The target was an HTH dtxR-type domain-containing protein from Thermotogae.

Target sequence: MGISESLEDYLKSVYQIQIEKDFARVKDVVEILGVKTSSVISALKKLSENGLVDYEKYRYIRLTQAGLMQASLLFEKHNSLKTFLEEVLYIESRKAGELAHGLEHHLNQELLTKMEAVTRFFAEDPELLKKLQTYVDDYEKESQVTLDRQESGKVYRVEAVRGDPELKRRLLSMGVLPGTEIFLEAIAPLGDPIEIKVRGYRLSLRKKEARAVVVESI

Starting nanobody, numbered sequentially along the chain: QGQLVESGGGLVQPGGSLRLSCADAGDIFAYIVMAWYRQAPGKERELVARIFPVGYIFYADFVKGRFTISRDNAKSTLYLQMNSLKPEDTAMYYCARGTDPLDRGPENAYWGQGTRVTVSA

Backbone model:
């Protein structure tokens, strides 16, 4: 039986304060979460109703044994997510922590166990980890450089045109060729079509056609 | 309150072993995350290992299978078995409660006083 994502954040805050100071006070939770006193009091009452916190008005706050265990599980989820993001996916430590915090509330036991296993698998084989990270970097590089991934309202320079010979011939005949500057005028709500301006002319590209166009930002 | 008391440090030759202990006088030991940190002279404190109440364990990369963290909930005692010690393991070793006291600085964490480990030829 879980509690809401918002209540889980309160539970974790009380845990951290209690570890450092033996007890928590409402003002300590206000400082950590940056929320109103009334919100903290409401959350503590709900946590108390769920048997996770010992809270009485005008007294210090402590987690129950169940509250401590549930908070500790959330920190395991956080640690496991952060380690995966940092060490397997190369995400910078602070950003990995922010992402882990956002994701931890949705991580069930099955996914937690599988993620820990994947992380350990790559930690035990640095050469395989390096191969994975190279693959991910190449995948991201390819995805980030194609026209279908770009923002409207900006100018780009065509670096290359990819795809089968028929697609290449069509794009080249439309004026989309290496060295050409294009203005990405608009992207339809579903990402297709993509409107560009090339040499003073407007062209509509399907997403698949734009994906074949490698660009660089100017 | 709930003071953390480390012991087991000392002087050892490279390749040697030490077992650190941390007694927690508090009443919540069995239900919380426990950790070892270390601080070499002139360096920042760094995580060595964490152990979670249900047995999940995290080790820093430099451990490389040489150290083993464990806990005895009945005795409220945390352990660090250190094998194959190297000169670069020379540091003050600290027991800590919780997840990441380094974000709040050393003086704000619930730390013990530490136990010194010296590895020298």
């Amino acid at each position: 039986m879980g509690i809401s994502e918002s209540l889980e954040d309160y539970l974790k805050s009380v845990y951290q304060i209690q570890i450092e100071k033996d007890f928590a006070r409402v003002k300590d939770v206000v400082e950590i979460l940056g929320v109103k006193t009334s919100s903290v009091i409401s959350a503590l009452k709900k946590l108390s109703e769920n048997g996770l916190v010992d809270y009485e008005k005008y007294r210090y706050i402590r987690l129950t044994q169940a509250g401590l265990m549930q908070a500790s599980l959330l920190f395991e989820k956080h640690n496991s997510l952060k380690t995966f993001l940092e060490e397997v996916l190369y995400i910078e430590s602070r950003k990995a922590g922010e992402l882990a915090h956002g994701l931890e509330h949705h991580l069930n036991q099955e996914l937690l166990t599988k993620m820990e296993a994947v992380t350990r698998f790559f930690a035990e084989d640095p050469e395989l980890l390096k191969k994975l990270q190279t693959y991910v970097d190449d995948y991201e590089k390819e995805s980030q450089v194609t026209l279908d991934r770009q923002e409207s309202g900006k100018v780009y320079r065509v670096e290359a045109v990819r795809g089968d010979p028929e697609l290449k011939r069509r794009l080249l005949s439309m004026g989309v060729l290496p060295g050409t500057e294009i203005f990405l005028e608009a992207i339809a709500p579903l990402g297709d079509p993509i409107e560009i301006k090339v040499r003073g002319y407007r062209l509509s590209l399907r997403k698949k056609e734009a994906r074949a166009v490698v660009v660089e930002s100017i | 309150q709930g003071q953390l008391v480390e012991s087991g440090g000392g002087l050892v030759q490279p390749g040697g072993s030490l077992r650190l202990s941390c007694a927690d006088a508090g009443d919540i030991f069995a239900y919380i995350v426990m950790a070892w940190y270390r601080q070499a002279p002139g360096k920042e404190r760094e995580l060595v290992a964490r152990i979670f109440p249900v047995g999940y364990i995290f080790y820093a990369d430099f451990v490389k299978g040489r150290f083993t963290i464990s806990r005895d909930n009945a005795k409220s005692t945390l352990y660090l078995q250190m094998n194959s010690l190297k000169p670069e393991d020379t540091a003050m070793y600290y027991c800590a409660r919780g997840t990441d006291p380094l974000d709040r600085g050393p003086e704000n964490a619930y730390w013990g006083q530490g136990t010194r480990v010296t590895v020298s030829a």

All structures and effects on binding were computed rather than measured, each outcome reflecting an assessment of the predicted interface.

The first design carried I32A in CDR1, where the isoleucine had rested against target Y15 and I19. The predicted outcome for engagement of the target was a large loss. The nanobody could no longer be placed reliably, which suggested that alanine was too short to cover this hydrophobic patch.

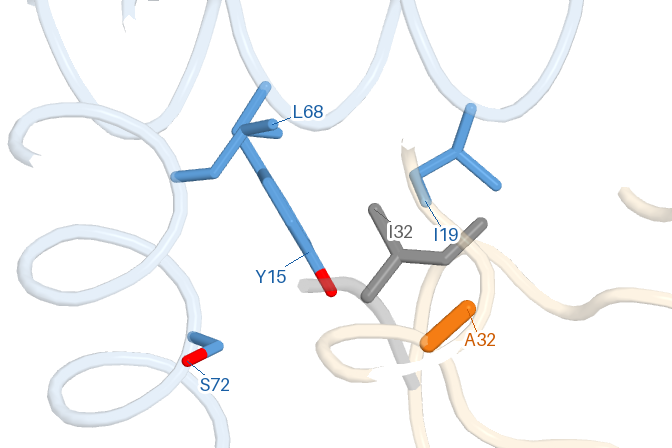
I32A beside target Y15, I19, L68 and S72, with the old side chain gray, the new one orange and target residues blue. In every panel, a dashed line is a polar contact in that particular model; the text goes by what most predictions agree on, which may be fewer bonds.

Y31I altered the neighbouring tyrosine, which lay across target Q65, L68 and M69, hydrogen-bonded to Q65 and made a backbone hydrogen bond to S72. The computed effect on binding was strongly negative. No dependable pose emerged, perhaps because a branched aliphatic side chain could not reproduce the broad contact of a ring with the helix.

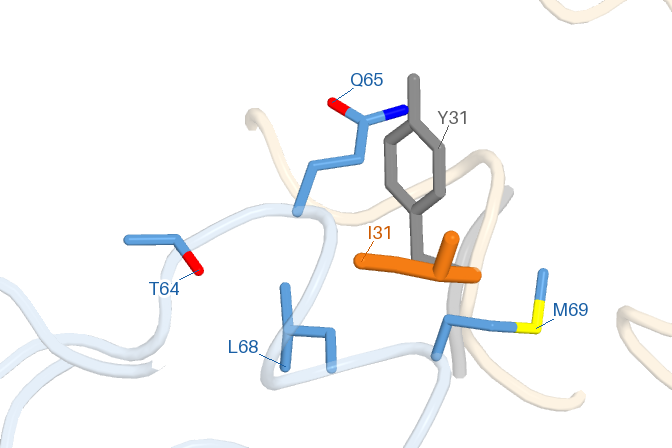
Y31I with target T64, Q65, L68 and M69.

P53F/F58S changed two CDR2 residues, a proline that touched target M69 and S72 and a phenylalanine that touched target T83. With both applied, predicted binding was greatly reduced. The binding geometry became uncertain. Crowding at position 53 and lost packing at position 58 were both plausible causes, but their contributions could not be separated.

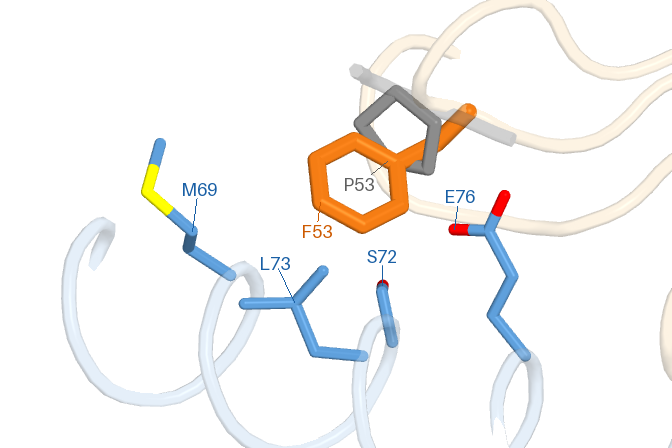
P53F with target M69, S72, L73 and E76.

F52L replaced a CDR2 ring seated against target F75, E76 and N79. Relative to the best design so far, still the starting sequence, it was expected to bind far worse. No convincing complex was obtained. Since leucine is also nonpolar, the site appeared to need the size or flat shape of phenylalanine.

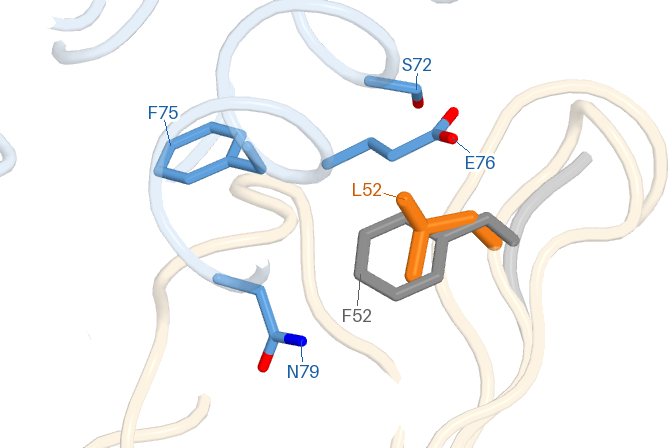
F52L overlaid on the earlier design's pose, with target S72, F75, E76 and N79.

F52T exchanged the same ring, with its contacts to target F75, E76 and N79, for a small polar side chain. The modelled outcome was again a large loss. The nanobody had no well-defined placement, consistent with threonine also failing to supply an aromatic face near target F75.

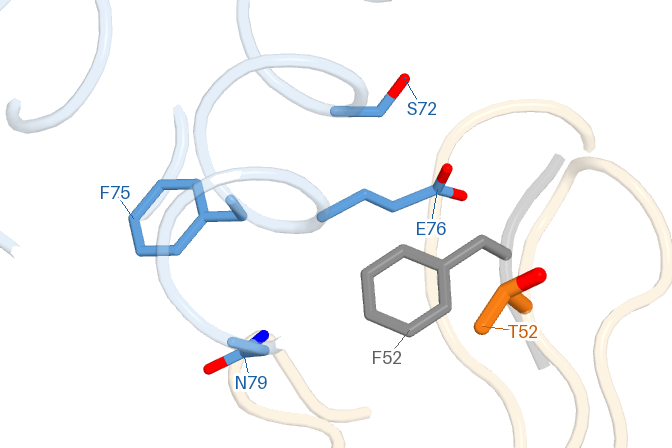
F52T with target S72, F75, E76 and N79.

R97Y/G98P edited CDR3, where the arginine had only grazed target I19 and the glycine had grazed target Y15 and I19. The predicted effect on binding was positive, and both edits were carried forward. Y97 packed against target I19, while P98 remained in marginal contact. Elsewhere, binder Q1 gained a backbone hydrogen bond to target D22, D100 a hydrogen bond to target Q16, and P101 contact with target Y15. Binder R50, F58 and T99 lost their respective contacts with target N79, T83 and F75. These shifts suggested a reshaped loop, although this comparison could credit neither edit alone.

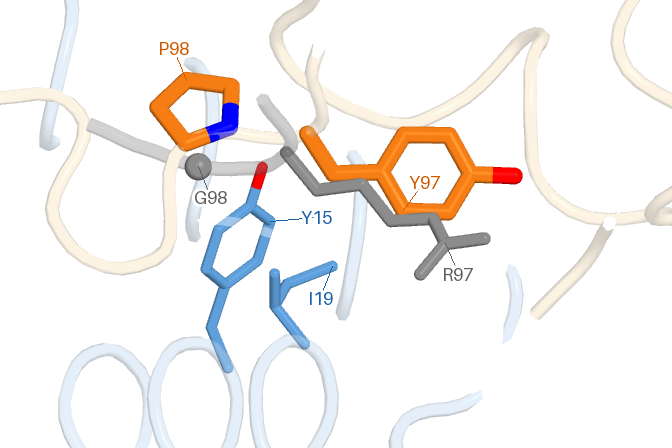
R97Y/G98P with target Y15 and I19.

On this new background, Y56R replaced a CDR2 tyrosine lying against target E76 and E116. With the edit applied, modelled binding was reduced. Arginine kept both contacts and formed salt bridges with the two glutamates, while binder L102 met target N79 and binder R104 lost a hydrogen bond to target T83. The ion pairs may not have repaid the cost of desolvating the charges and ordering a flexible side chain.

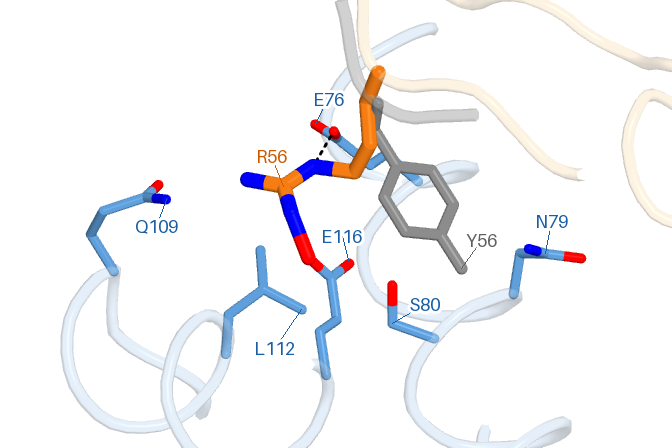
Y56R with target E76, N79, S80 and E116.

Y56R/P98G combined that replacement beside target E76 and E116 with removal of the proline that skimmed target Y15 and I19. Relative to the best design so far, the pair was predicted to bind far worse. It yielded no reliable pose. Because the loss exceeded that of Y56R alone, P98 seemed to matter, probably by restricting the CDR3 backbone.

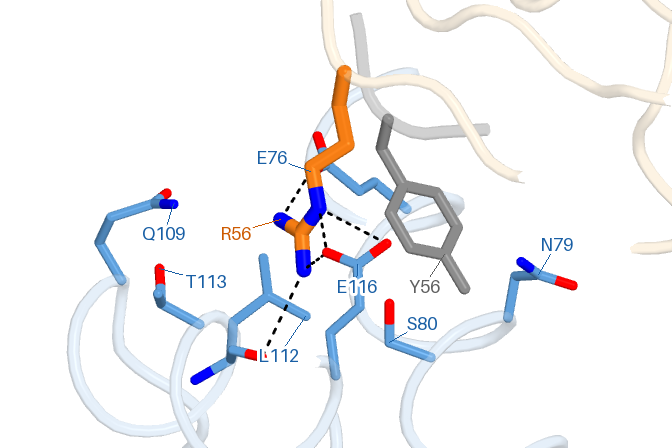
The Y56R edit of Y56R/P98G, with target E76, N79, S80 and E116.

P101K changed a CDR3 proline nestled against target Y15 and F75. The computed outcome for engagement was a large loss. New contacts could not be assigned with confidence, but a long, positively charged side chain may have been poorly accommodated at this part of the target.

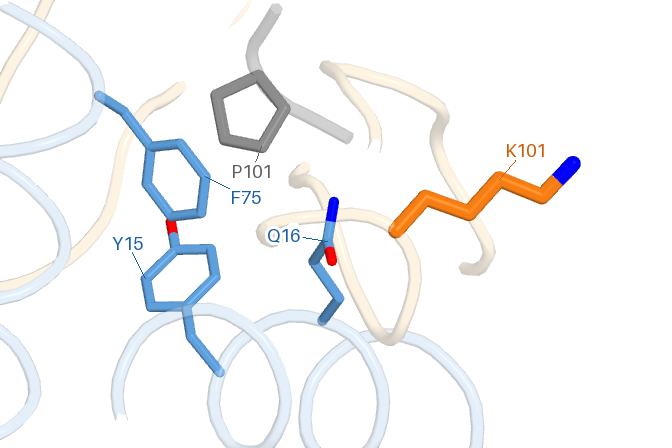
P101K overlaid on the earlier design's pose, with target Y15, Q16 and F75.

Y31F removed the hydroxyl from the tyrosine that hydrogen-bonded to target Q65 and covered L68 and M69. The predicted effect on binding was roughly neutral, and the edit was not retained. Phenylalanine gave up that hydrogen bond but preserved the packing and the backbone bond to target S72. Binder Y56 and A109 gained contacts with target S80 and E20, respectively, and binder Q1 lost its bond to target D22. Taken with Y31I, this pointed to the ring as the important feature.

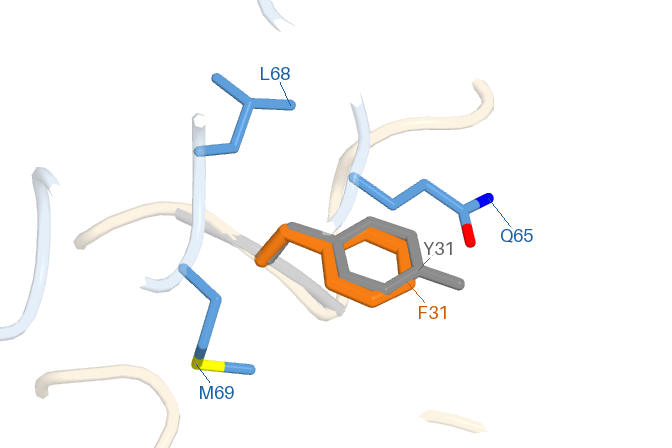
Y31F with target Q65, L68 and M69.

L102S shortened a CDR3 side chain that leaned on target F75 and H78. With it applied, predicted binding was enhanced, and this became the best design so far. Serine retained only the contact with target H78. No added interaction explained the gain, although a small polar residue may have let the loop settle more easily.

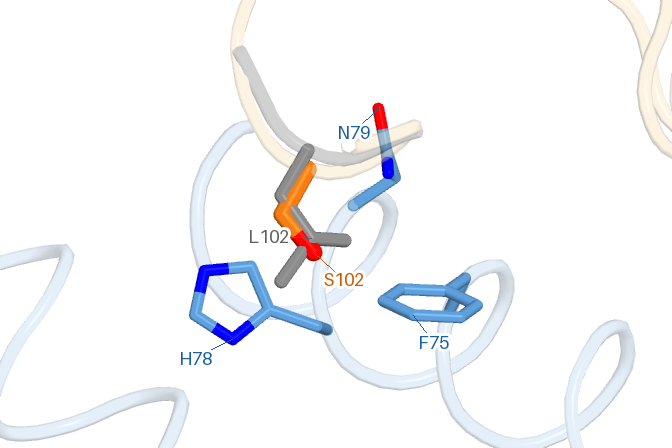
L102S with target F75, H78 and N79.

P101V replaced the proline that now made a backbone hydrogen bond to target N79 as well as touching Y15 and F75. Relative to the best design so far, it was expected to bind much more weakly. Valine still met both aromatic residues, but its backbone bonded to target Q16 instead, and binder Y97 packed against target I19. The switch suggested that the branched side chain had shifted the loop unfavourably.

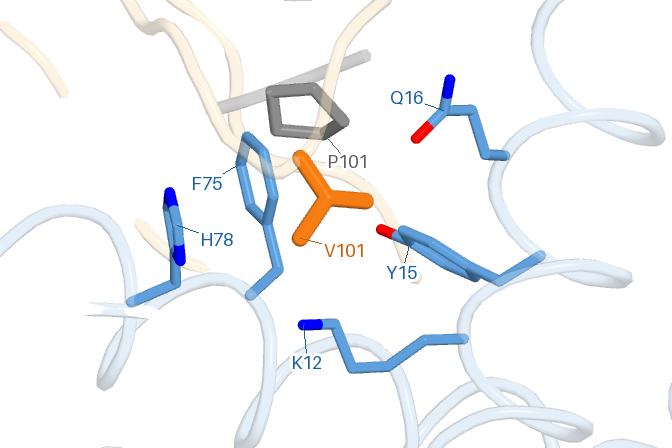
P101V with target Y15, Q16, F75 and H78.

Y31G removed the entire side chain spanning target Q65, L68 and M69. The outcome for engagement was a large predicted loss. No trustworthy arrangement of the complex remained, in keeping with a need for an aromatic ring here, and the flexibility of glycine may also have loosened CDR1.

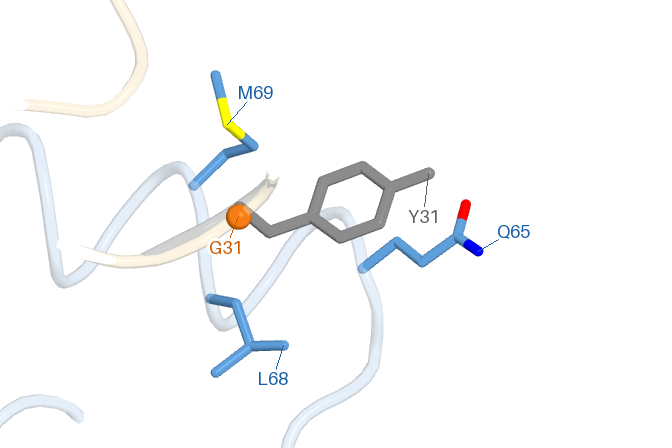
Y31G overlaid on the earlier design's pose, with target Q65, L68 and M69.

P101D put an acidic residue in place of the proline contacting target Y15, F75 and N79. The computed effect on binding was about neutral, so proline was kept. Aspartate lay against different partners, hydrogen-bonding to target H78 and forming a salt bridge with target K82. Binder V33 gained packing with target S72 and F75, as did binder F58 with target N79, whereas binder S102 left target H78 and binder R104 lost its salt bridge to target E86. The new interactions apparently offset those lost, and neither lysine nor valine could have supplied the same charge pairing.

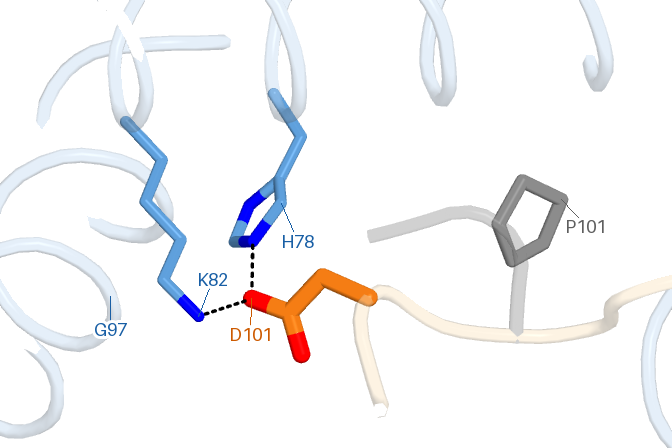
P101D with target H78, K82 and G97, the old binder overlaid on the new pose.

T99K lengthened a CDR3 residue that sat against target E20. With this edit, binding was predicted to weaken. Lysine kept the contact and added both a salt bridge to target E20 and a backbone hydrogen bond to target Q16, so the contacts did not account for the decline.

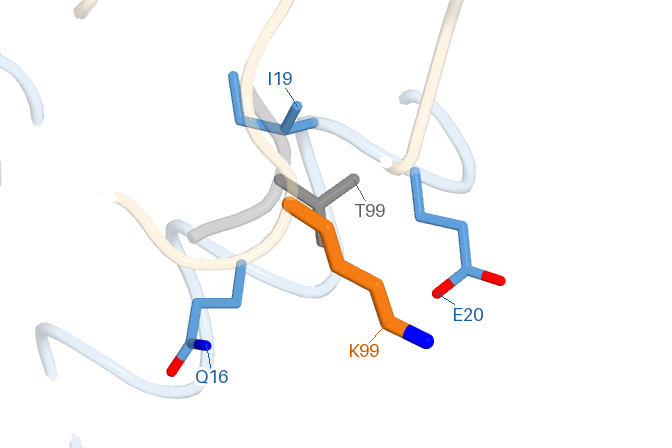
T99K with target Q16, I19 and E20.

F52A/Y56G removed two CDR2 rings, the first adjoining target F75, E76 and N79 and the second target E76 and E116. Compared with the best design so far, the pair was modelled as binding far worse. A52 scarcely reached target E76, G56 made only a backbone hydrogen bond to it, and binder Y97 gained packing with target I19. Lost aromatic surface was the likely cause, though the share due to each edit was unresolved.

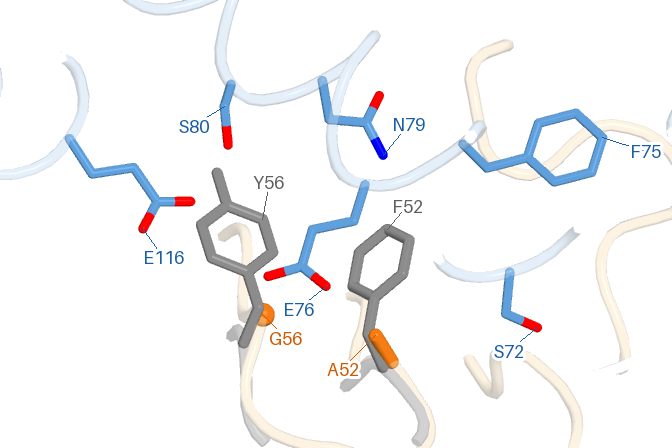
F52A/Y56G with target F75, E76, N79 and E116.

Y97R restored the starting residue at a position where tyrosine now only brushed target I19. The predicted outcome for engagement was an improvement, and the edit was carried forward. Arginine touched target I19 just as lightly, leaving the gain unexplained by direct contacts. The result suggested that the earlier benefit of R97Y/G98P had come from the proline.

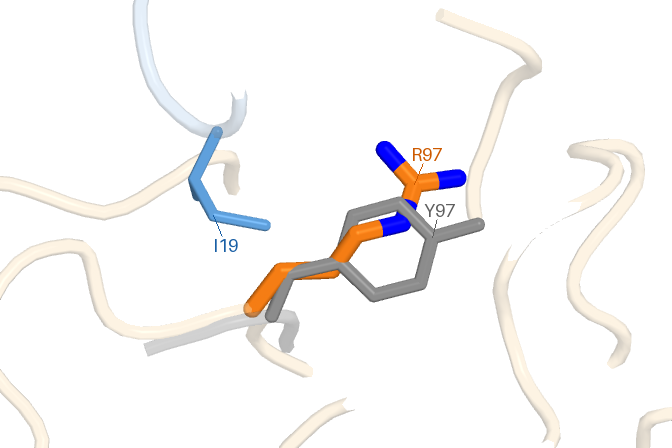
Y97R with target I19.

S102M enlarged the serine that rested on target H78. Its computed effect on binding was negative, and serine was retained. Methionine contacted target F75 as well as H78, much as leucine had. Both larger, nonpolar residues thus fared worse than serine, possibly because their bulk hindered the seating of CDR3.

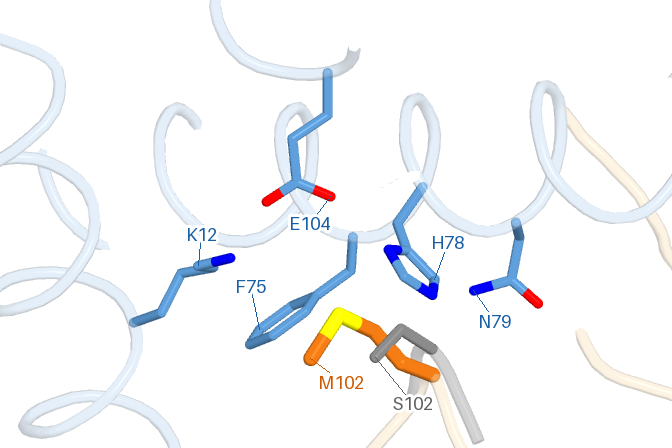
S102M with target F75, H78 and N79.

The best design overall was the one obtained with Y97R. It differed from the starting nanobody only by G98P/L102S, had a confidently modelled interface, and was predicted to bind far better.

Final sequence: QGQLVESGGGLVQPGGSLRLSCADAGDIFAYIVMAWYRQAPGKERELVARIFPVGYIFYADFVKGRFTISRDNAKSTLYLQMNSLKPEDTAMYYCARPTDPSDRGPENAYWGQGTRVTVSA

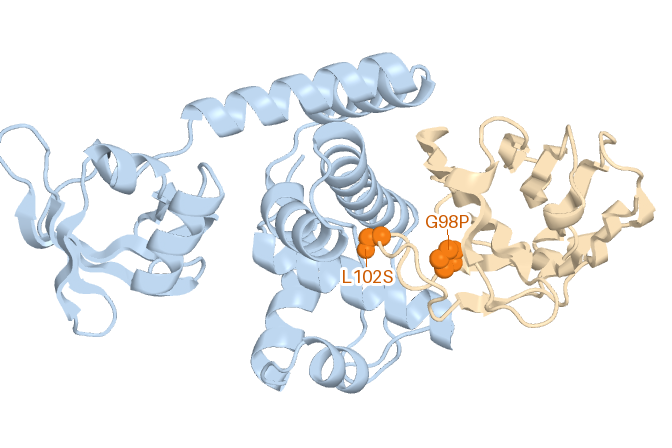
The final complex, with the target pale blue, the binder pale orange and side chains that differ from the start as orange spheres.

Overall, the predictions favoured a binder that covered the target's helices with aromatic and hydrophobic side chains from CDR1 and CDR2. Binder position 31 called for tyrosine or phenylalanine over target Q65, L68 and M69, position 32 for the bulk of isoleucine against target Y15 and I19, and position 52 for phenylalanine against target F75, E76 and N79. Tyrosine was preferred to arginine at position 56, and P53 and F58, tested only together, were best left in place. In CDR3, the predictions favoured arginine at 97, proline at 98, threonine at 99, proline or aspartate at 101, and a small polar serine at 102. They argued against shrinking the hydrophobic anchors, placing lysine or valine at 101, adding nonpolar bulk at 102, or introducing positive charge at 56 or 99 merely because a target glutamate lay within reach.